Engineer: The target is glutaredoxin from Alphaproteobacteria: MTDIKTAIKDLITTNDVVVYMRGTPNAPRCGFSATVVEIMKRVGAPYTAVNADENHDHWEALAEINDWPTMPQIFVKGEFIGGCDILREMYQSGELEQLLHDKGVTHTHGGHDHGHGGGCCGGH

The starting nanobody, numbered sequentially along its chain, is: EVQLVESGGGLVQAGGSLRLFCAASGFTVSTNYVAWLRQAPGKRREWVALIGGDQPEFYAKSVKDRFTISRDNAKNTVSLQMNSLKPEDTAIYFCAKLDGSSRLRSISWGQGTQVTVSS

Predicted structure:
């Protein structure tokens, strides 16, 4: 039986990009998770999604590991990148594409943010 | 400025109940993520419960089905109902406001309230 921290470490180190989210990519349960899905689509990077609403043991462990209990949470090559707001800023500045490039993560080249005003929703 | 003031702590026998309150000022509890955390002597601070939007979103496994986080929008308070208390629940309990939309993770929290569960 594998403990939860070992399972999380295995998942985030054996997959280039892991996105823990509310809901699923086809049915995000919050605006923050929906925004992350859209960003990942625009950069064209494959990712492994974990539905945190169905994986409460992962959620609890991540809250401890990263000292942050909200979703989504994004990992690249085993490194915690942050949540929605951080990922969006990195996308808009070009830092996300640079990070993916620097870490050798497959992605379809996209330009910088096109200036559309899609931000994360407020706390509801 | 953001302030959170916890109250309702005290000494209680194992199996008993206690209700903690968090009075918030400088922000509206109904439109923010609010959490309870606790820290027992010699242990790391741990997340206990999280409420965002209309319903609780998260409970630690150790308190699930015994603790209930809720809010009173009219009083701008968040509360934690703690039932079936165990000595292991002994800790300082903190209320915290989370900035879930910030590019920097930030937490505003109060001074805490002591809960002691005797056997």
């Amino acid at each position: 039986m594998t403990d939860i921290k070992t399972a999380i470490k295995d998942l985030i180190t054996t997959n280039d990009v892991v996105v823990y989210m509310r809901g699923t990519p086809n049915a995000p349960r919050c605006g923050f998770s929906a925004t992350v899905v859209e960003i990942m689509k625009r950069v064209g990077a494959p990712y492994t999604a974990v539905n945190a609403d169905e994986n409460h043991d992962h959620w609890e462990a991540l809250a401890e590991i990263n000292d942050w209990p909200t979703m989504p949470q994004i990992f690249v090559k085993g490194e915690f990148i942050g949540g929605c707001d951080i990922l969006r800023e990195m996308y808009q500045s070009g830092e996300l594409e640079q990070l993916l490039h620097d870490k050798g993560v497959t992605h379809t080249h996209g330009g910088h943010d096109h200036g559309h005003g899609g931000g994360c929703c407020g706390g509801h | 400025e953001v302030q959170l003031v916890e109250s309702g702590g005290g000494l209680v026998q194992a199996g008993g109940s206690l209700r903690l309150f968090c009075a918030a000022s400088g922000f509206t509890v109904s439109t923010n993520y609010v959490a309870w955390l606790r820290q027992a002597p010699g242990k790391r601070r741990e997340w206990v419960a999280l409420i965002g939007g209309d319903q609780p979103e998260f409970y630690a496994k150790s308190v699930k089905d015994r603790f209930t986080i809720s809010r009173d929008n009219a009083k701008n308070t968040v509360s934690l109902q703690m039932n079936s208390l165990k000595p292991e629940d002994t800790a300082i309990y903190f209320c915290a406001k989370l900035d879930g939309s910030s590019r920097l993770r930030s937490i505003s929290w109060g001074q805490g309230t002591q809960v002691t569960v005797s056997s």

All structures and binding effects here are computed predictions, not measurements.

What does the binder mutation R103Y do in the first trial?

Analyst: Predicted affinity falls. In CDR3, Arg103 rests against target Glu89 and forms a salt bridge with it. Tyrosine lacks the positive charge, a likely reason for the drop, though the variant cannot be placed reliably.

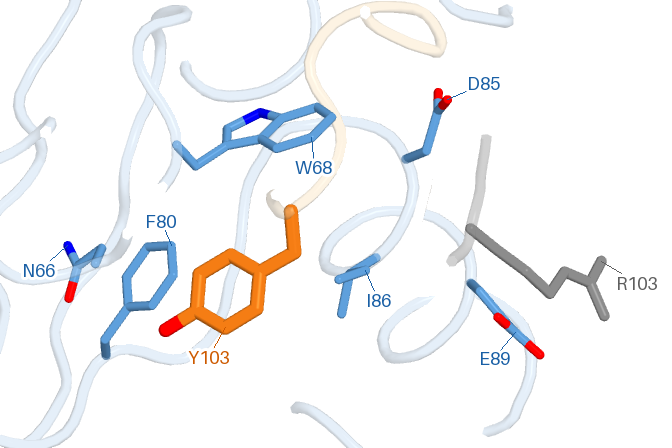
R103Y overlaid on the earlier pose near target Ile86 and Glu89, with the old side chain gray, the new one orange and target residues blue. Only one of the repeated predictions is pictured each time, with dashes for its possible hydrogen bonds; the text counts only contacts that most of the models share.

Engineer: What about G100S, in the same loop?

Analyst: It scores above the start and becomes the parent sequence. Gly100 only grazes target Trp68 and Asp85, whereas serine packs against Trp68. A small side chain probably fills spare room beside the ring.

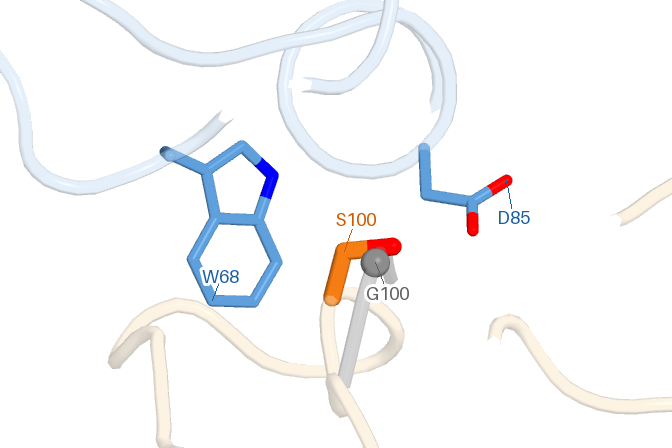
G100S in the new pose, beside target Trp68 and Asp85.

Engineer: How does L98Y/R105L fare?

Analyst: Computed binding goes down sharply, with no dependable pose. In the parent sequence, Leu98 lies against target Trp68 and Pro69, while Arg105 contacts target Trp68 and Phe80 and hydrogen-bonds to the backbone of target Asn66. Tyrosine may be too bulky, and a leucine side chain cannot hydrogen-bond, so either mutation could be responsible.

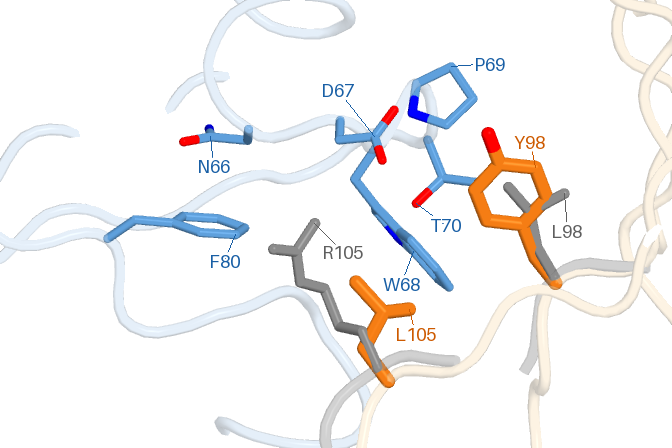
L98Y/R105L overlaid on the earlier pose, with target Asn66, Trp68, Pro69 and Phe80.

Engineer: And S102G?

Analyst: Predicted affinity is much higher, and the mutation is kept. Ser102 brushes target Ile86 and Glu89; glycine just skims target Trp68, Phe80 and Gly83 in a shifted pose. Binder Trp47 trades its hydrogen bond from target Ala63 to Asp67, and binder Glu57 and Leu98 gain packing on target Arg22 and Thr70 respectively, although binder Leu50 and Ser100 lose some. Glycine's backbone freedom may let the loop settle more favorably.

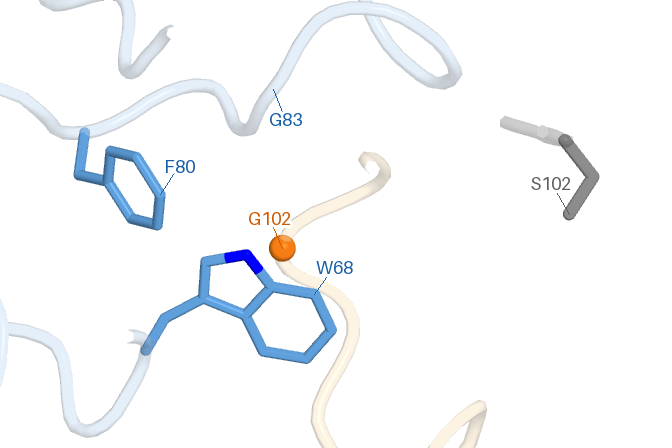
S102G in the new pose, with target Trp68, Phe80 and Gly83.

Engineer: What happens with E57I, in CDR2?

Analyst: It is predicted to be strongly deleterious. Glu57 lies against target Arg22 and Trp59 and makes a salt bridge with the arginine. The variant's pose is uncertain, but isoleucine cannot pair with that charge, which plausibly explains the loss.

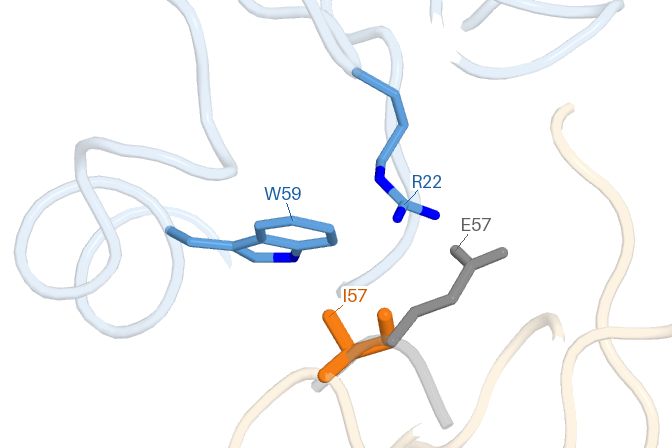
E57I beside target Arg22 and Trp59.

Engineer: How does G102K compare with the parent sequence?

Analyst: It scores below it. Glycine's light contacts give way to a backbone hydrogen bond with target Glu89, but the binder moves, losing the salt bridge from its Arg45 to target Asp67 and bringing its Arg44 near the like charge of target Lys5. That rearrangement seems to outweigh the new bond.

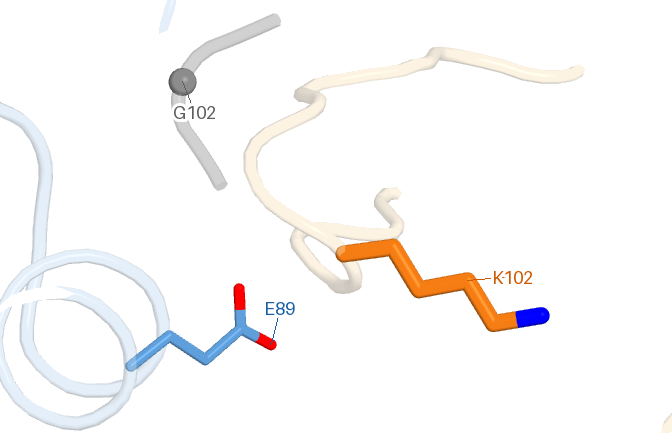
G102K in the new pose, with target Glu89.

Engineer: What does L98S do?

Analyst: Predicted affinity falls steeply. Leu98 now covers target Trp68, Pro69 and Thr70. Serine is probably too small and polar for this largely nonpolar patch, though no trustworthy pose is available to show it.

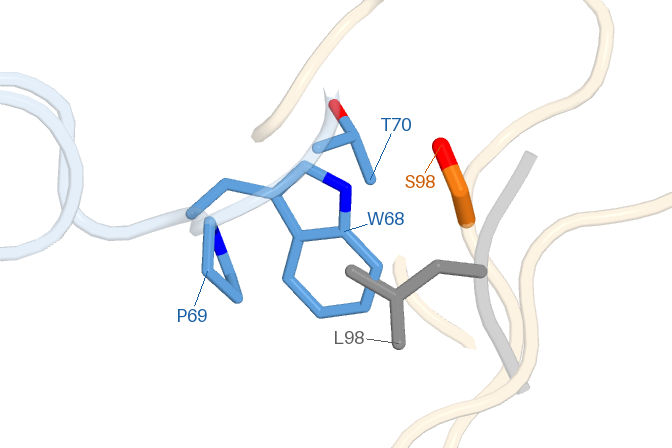
L98S with target Trp68, Pro69 and Thr70.

Engineer: And G102Y?

Analyst: Computed binding goes far down. Tyrosine packs against target Ile86, but the pose changes, and target Thr70 loses both its contact with binder Leu98 and its hydrogen bond to the backbone of binder Asp99. As with serine and lysine, a side chain here appears to unsettle the loop.

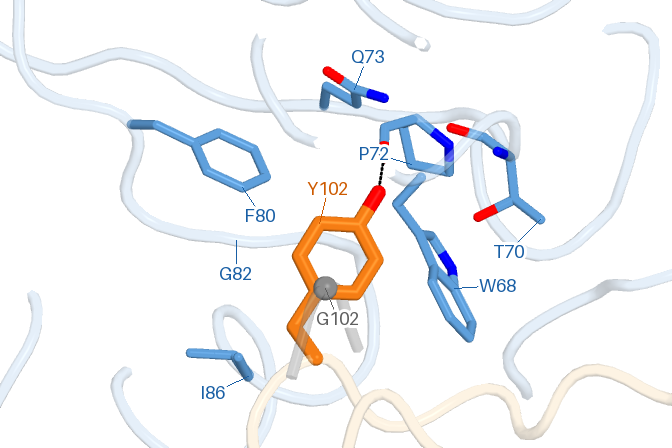
G102Y among target Trp68, Thr70, Phe80 and Ile86.

Engineer: What comes of Y33F/L104K?

Analyst: Predicted affinity rises, so both mutations join the parent sequence. In CDR1, Phe33 touches target Phe32 and Thr70 as tyrosine does, and Lys104 replaces leucine against target Asp67. Binder Trp47 and Leu50 gain packing on target Trp68 and Pro69 respectively, while binder Arg45 loses its salt bridge. Dropping the hydroxyl may suit a nonpolar neighbor, and lysine may suit an acidic one, but this trial cannot separate the two.

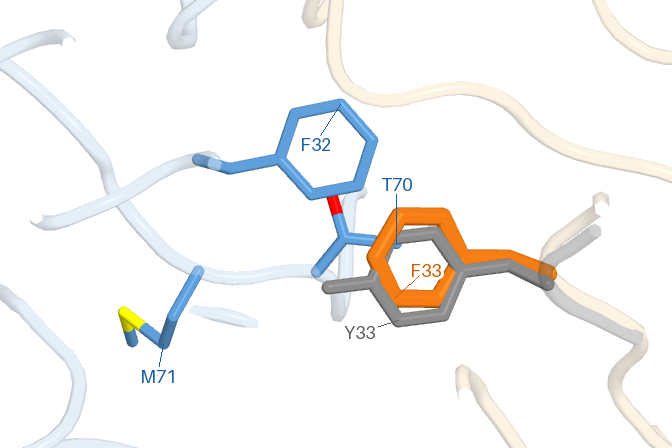
Y33F with target Phe32, Thr70 and Met71.

Engineer: Where does D99P land?

Analyst: Far below the parent sequence. Asp99 sits near the like charge of target Asp85, but its backbone hydrogen-bonds to target Thr70. Proline contacts target Trp68 instead, and binder Trp47 loses its bond to target Asp67. Proline's rigid ring and missing amide hydrogen probably cost more than removing the repulsion saves.

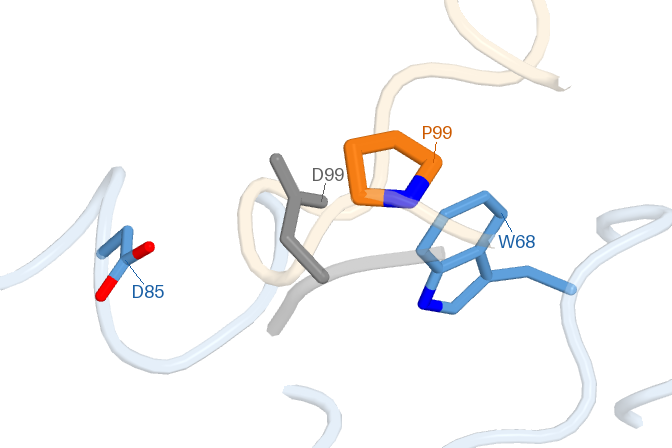
D99P near target Trp68 and Asp85.

Engineer: What about F58Y/S100D?

Analyst: Predicted affinity is much lower. Either ring at binder position 58 lies against target His56, Trp59 and Glu60. Asp100 retains serine's backbone-to-backbone bonds with target Cys84 and Asp85, but loses its other hydrogen bonds and puts a negative charge beside Asp85. Binder Glu57 also loses its salt bridge. Repulsion is a reasonable suspect, although neither mutation is tested alone.

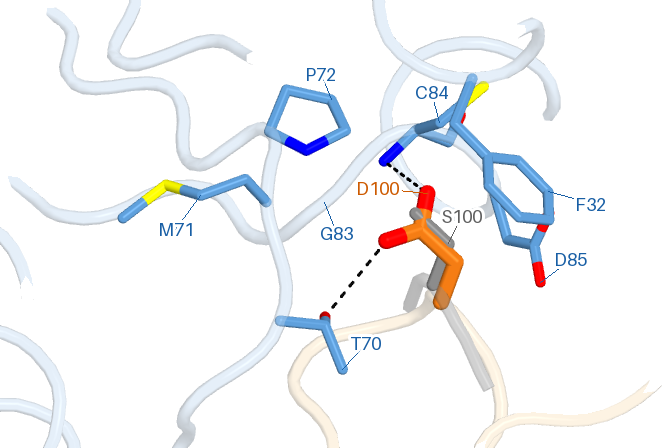
S100D with target Phe32, Cys84 and Asp85.

Engineer: And E57V/G102F?

Analyst: The pair is predicted to be highly deleterious. Val57 still touches target Trp59 but gives up the salt bridge to target Arg22. Phe102 makes a backbone hydrogen bond to target Glu89, in an altered pose where binder Leu98 and Asp99 lose target Thr70. Given the single mutations at these positions, both could contribute.

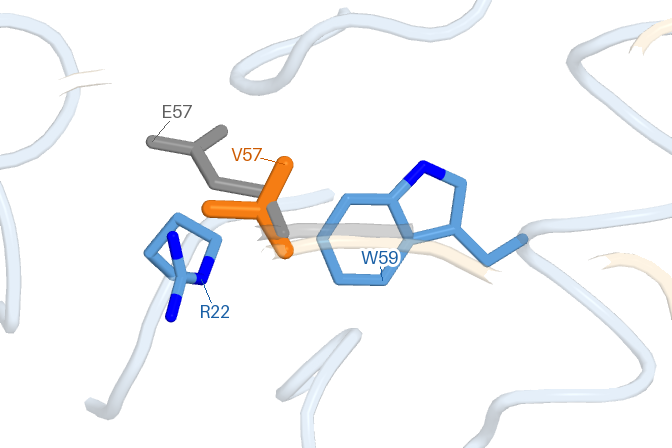
E57V beside target Arg22 and Trp59.

Engineer: What is the effect of L98I?

Analyst: Computed binding goes down. Isoleucine reaches the same target residues as leucine, Trp68, Pro69 and Thr70, while binder Ser100 loses a backbone hydrogen bond to target Asp85. Branching closer to the backbone may nudge the loop, but the contacts explain little.

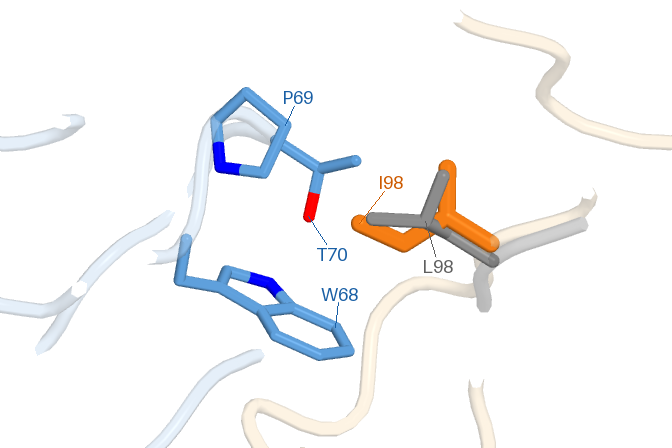
L98I with target Trp68, Pro69 and Thr70.

Engineer: How does D99K do?

Analyst: Predicted affinity falls a long way. Lysine could in principle pair with target Asp85, yet it only grazes target Trp68. The binder shifts, and the backbone bond to target Thr70 disappears. Together with proline, this suggests that Asp99 supports the loop's shape.

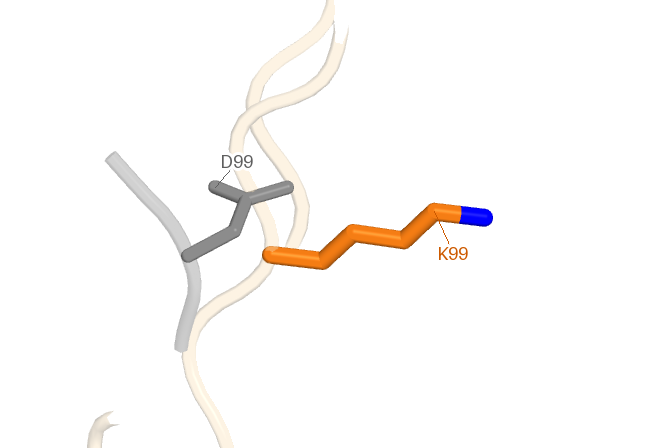
D99K in the new pose, with no target residue close enough to draw.

Engineer: And S101R?

Analyst: It scores far below the parent sequence. Ser101 bonds backbone to backbone with target Gly83, whereas arginine hardly reaches target Glu89 in a displaced pose. Such a close backbone approach may require a small residue.

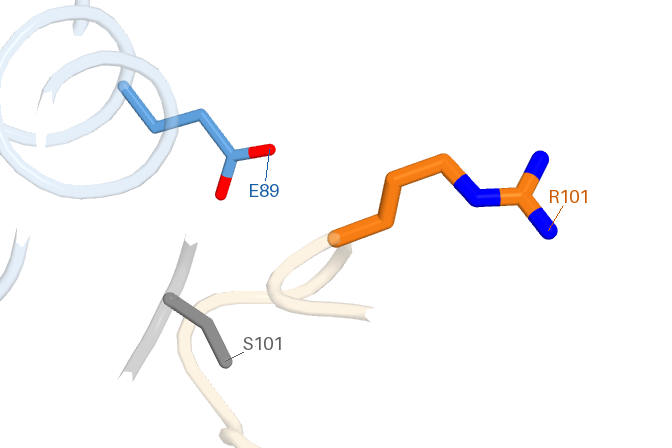
S101R in the new pose, with target Glu89.

Engineer: What does R103G give?

Analyst: Much lower predicted affinity. Arg103 packs against target Ile86 and pairs with target Glu89. Glycine offers only a backbone hydrogen bond to that glutamate, and the binder repositions. As with tyrosine, losing the charge probably matters.

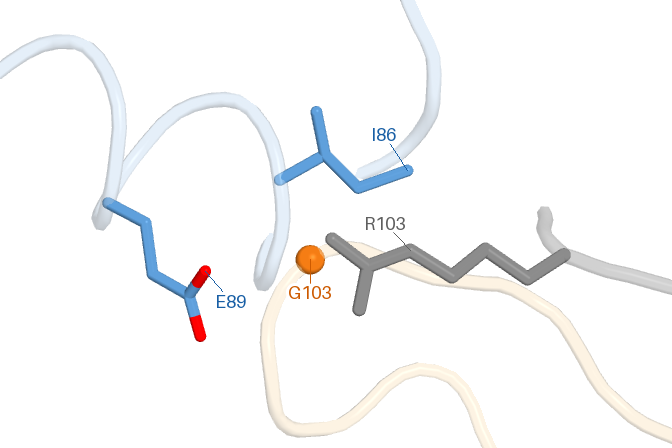
R103G in the new pose, with target Ile86 and Glu89.

Engineer: How about L98T/S106I?

Analyst: Computed binding goes down heavily, and no pose is convincing. Ser106 scarcely contacts target Trp68, while Leu98 spans target Trp68 to Thr70. A smaller, polar threonine would echo the L98S result, but a cost from Ile106 cannot be excluded.

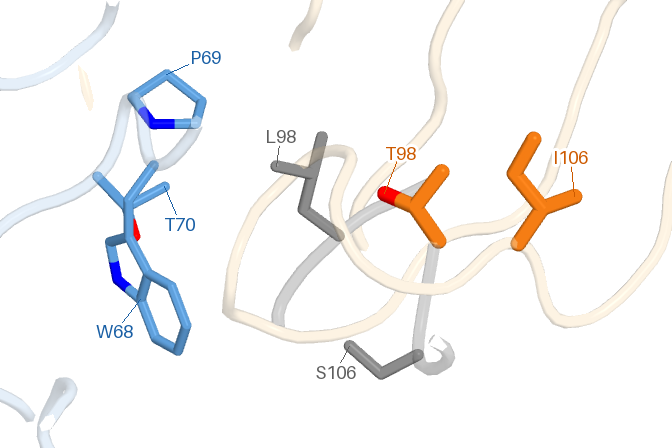
L98T/S106I with target Trp68, Pro69 and Thr70.

Engineer: And D99I/S101V?

Analyst: Predicted affinity falls markedly. The pose moves, leaving Ile99 just brushing target Trp68 and Val101 without a consistent partner. Their backbone bonds to target Thr70 and Gly83 are gone. Either branched side chain might distort the loop.

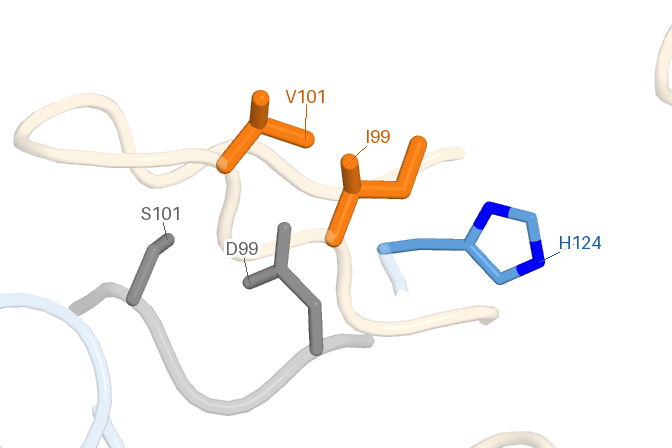
D99I/S101V in the new pose, with target His124.

Engineer: Which design ranks highest overall?

Analyst: The one carrying Y33F/G100S/S102G/L104K, which has a confidently modelled interface and far higher predicted affinity than the start: EVQLVESGGGLVQAGGSLRLFCAASGFTVSTNFVAWLRQAPGKRREWVALIGGDQPEFYAKSVKDRFTISRDNAKNTVSLQMNSLKPEDTAIYFCAKLDSSGRKRSISWGQGTQVTVSS

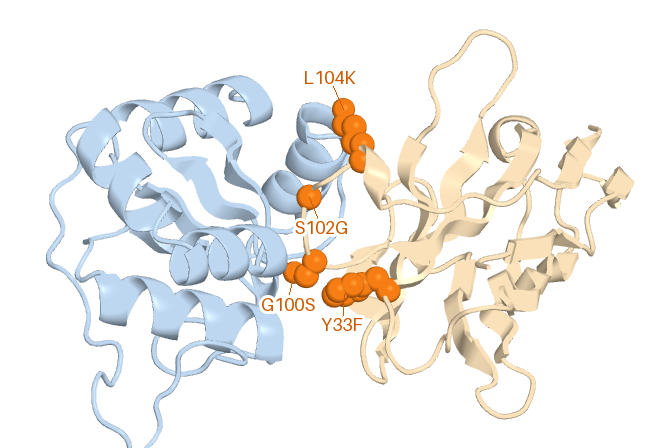
The final complex, with the target pale blue, the binder pale orange and side chains that differ from the start as orange spheres.

Engineer: What does this target want from a binder?

Analyst: The predictions favor nonpolar cover for target Trp68, Pro69 and Thr70, from binder Leu98 together with Phe33, Trp47, Leu50 and Ile107. They also favor two charge pairs: binder Glu57 with target Arg22, and binder Arg103 with target Glu89. In CDR3, Asp99, Ser100 and Ser101 supply backbone hydrogen bonds to target Thr70 and Gly83 through Asp85, apparently helped by a flexible Gly102. Binder Phe33 and Lys104 are supported only as a pair.

In the binder, the predictions argue against a side chain at 102, a small polar or differently branched residue at 98, proline or lysine at 99, arginine at 101, and removing the charge at 57 or 103. Less certainly, they disfavor an acid at 100, beside target Asp85.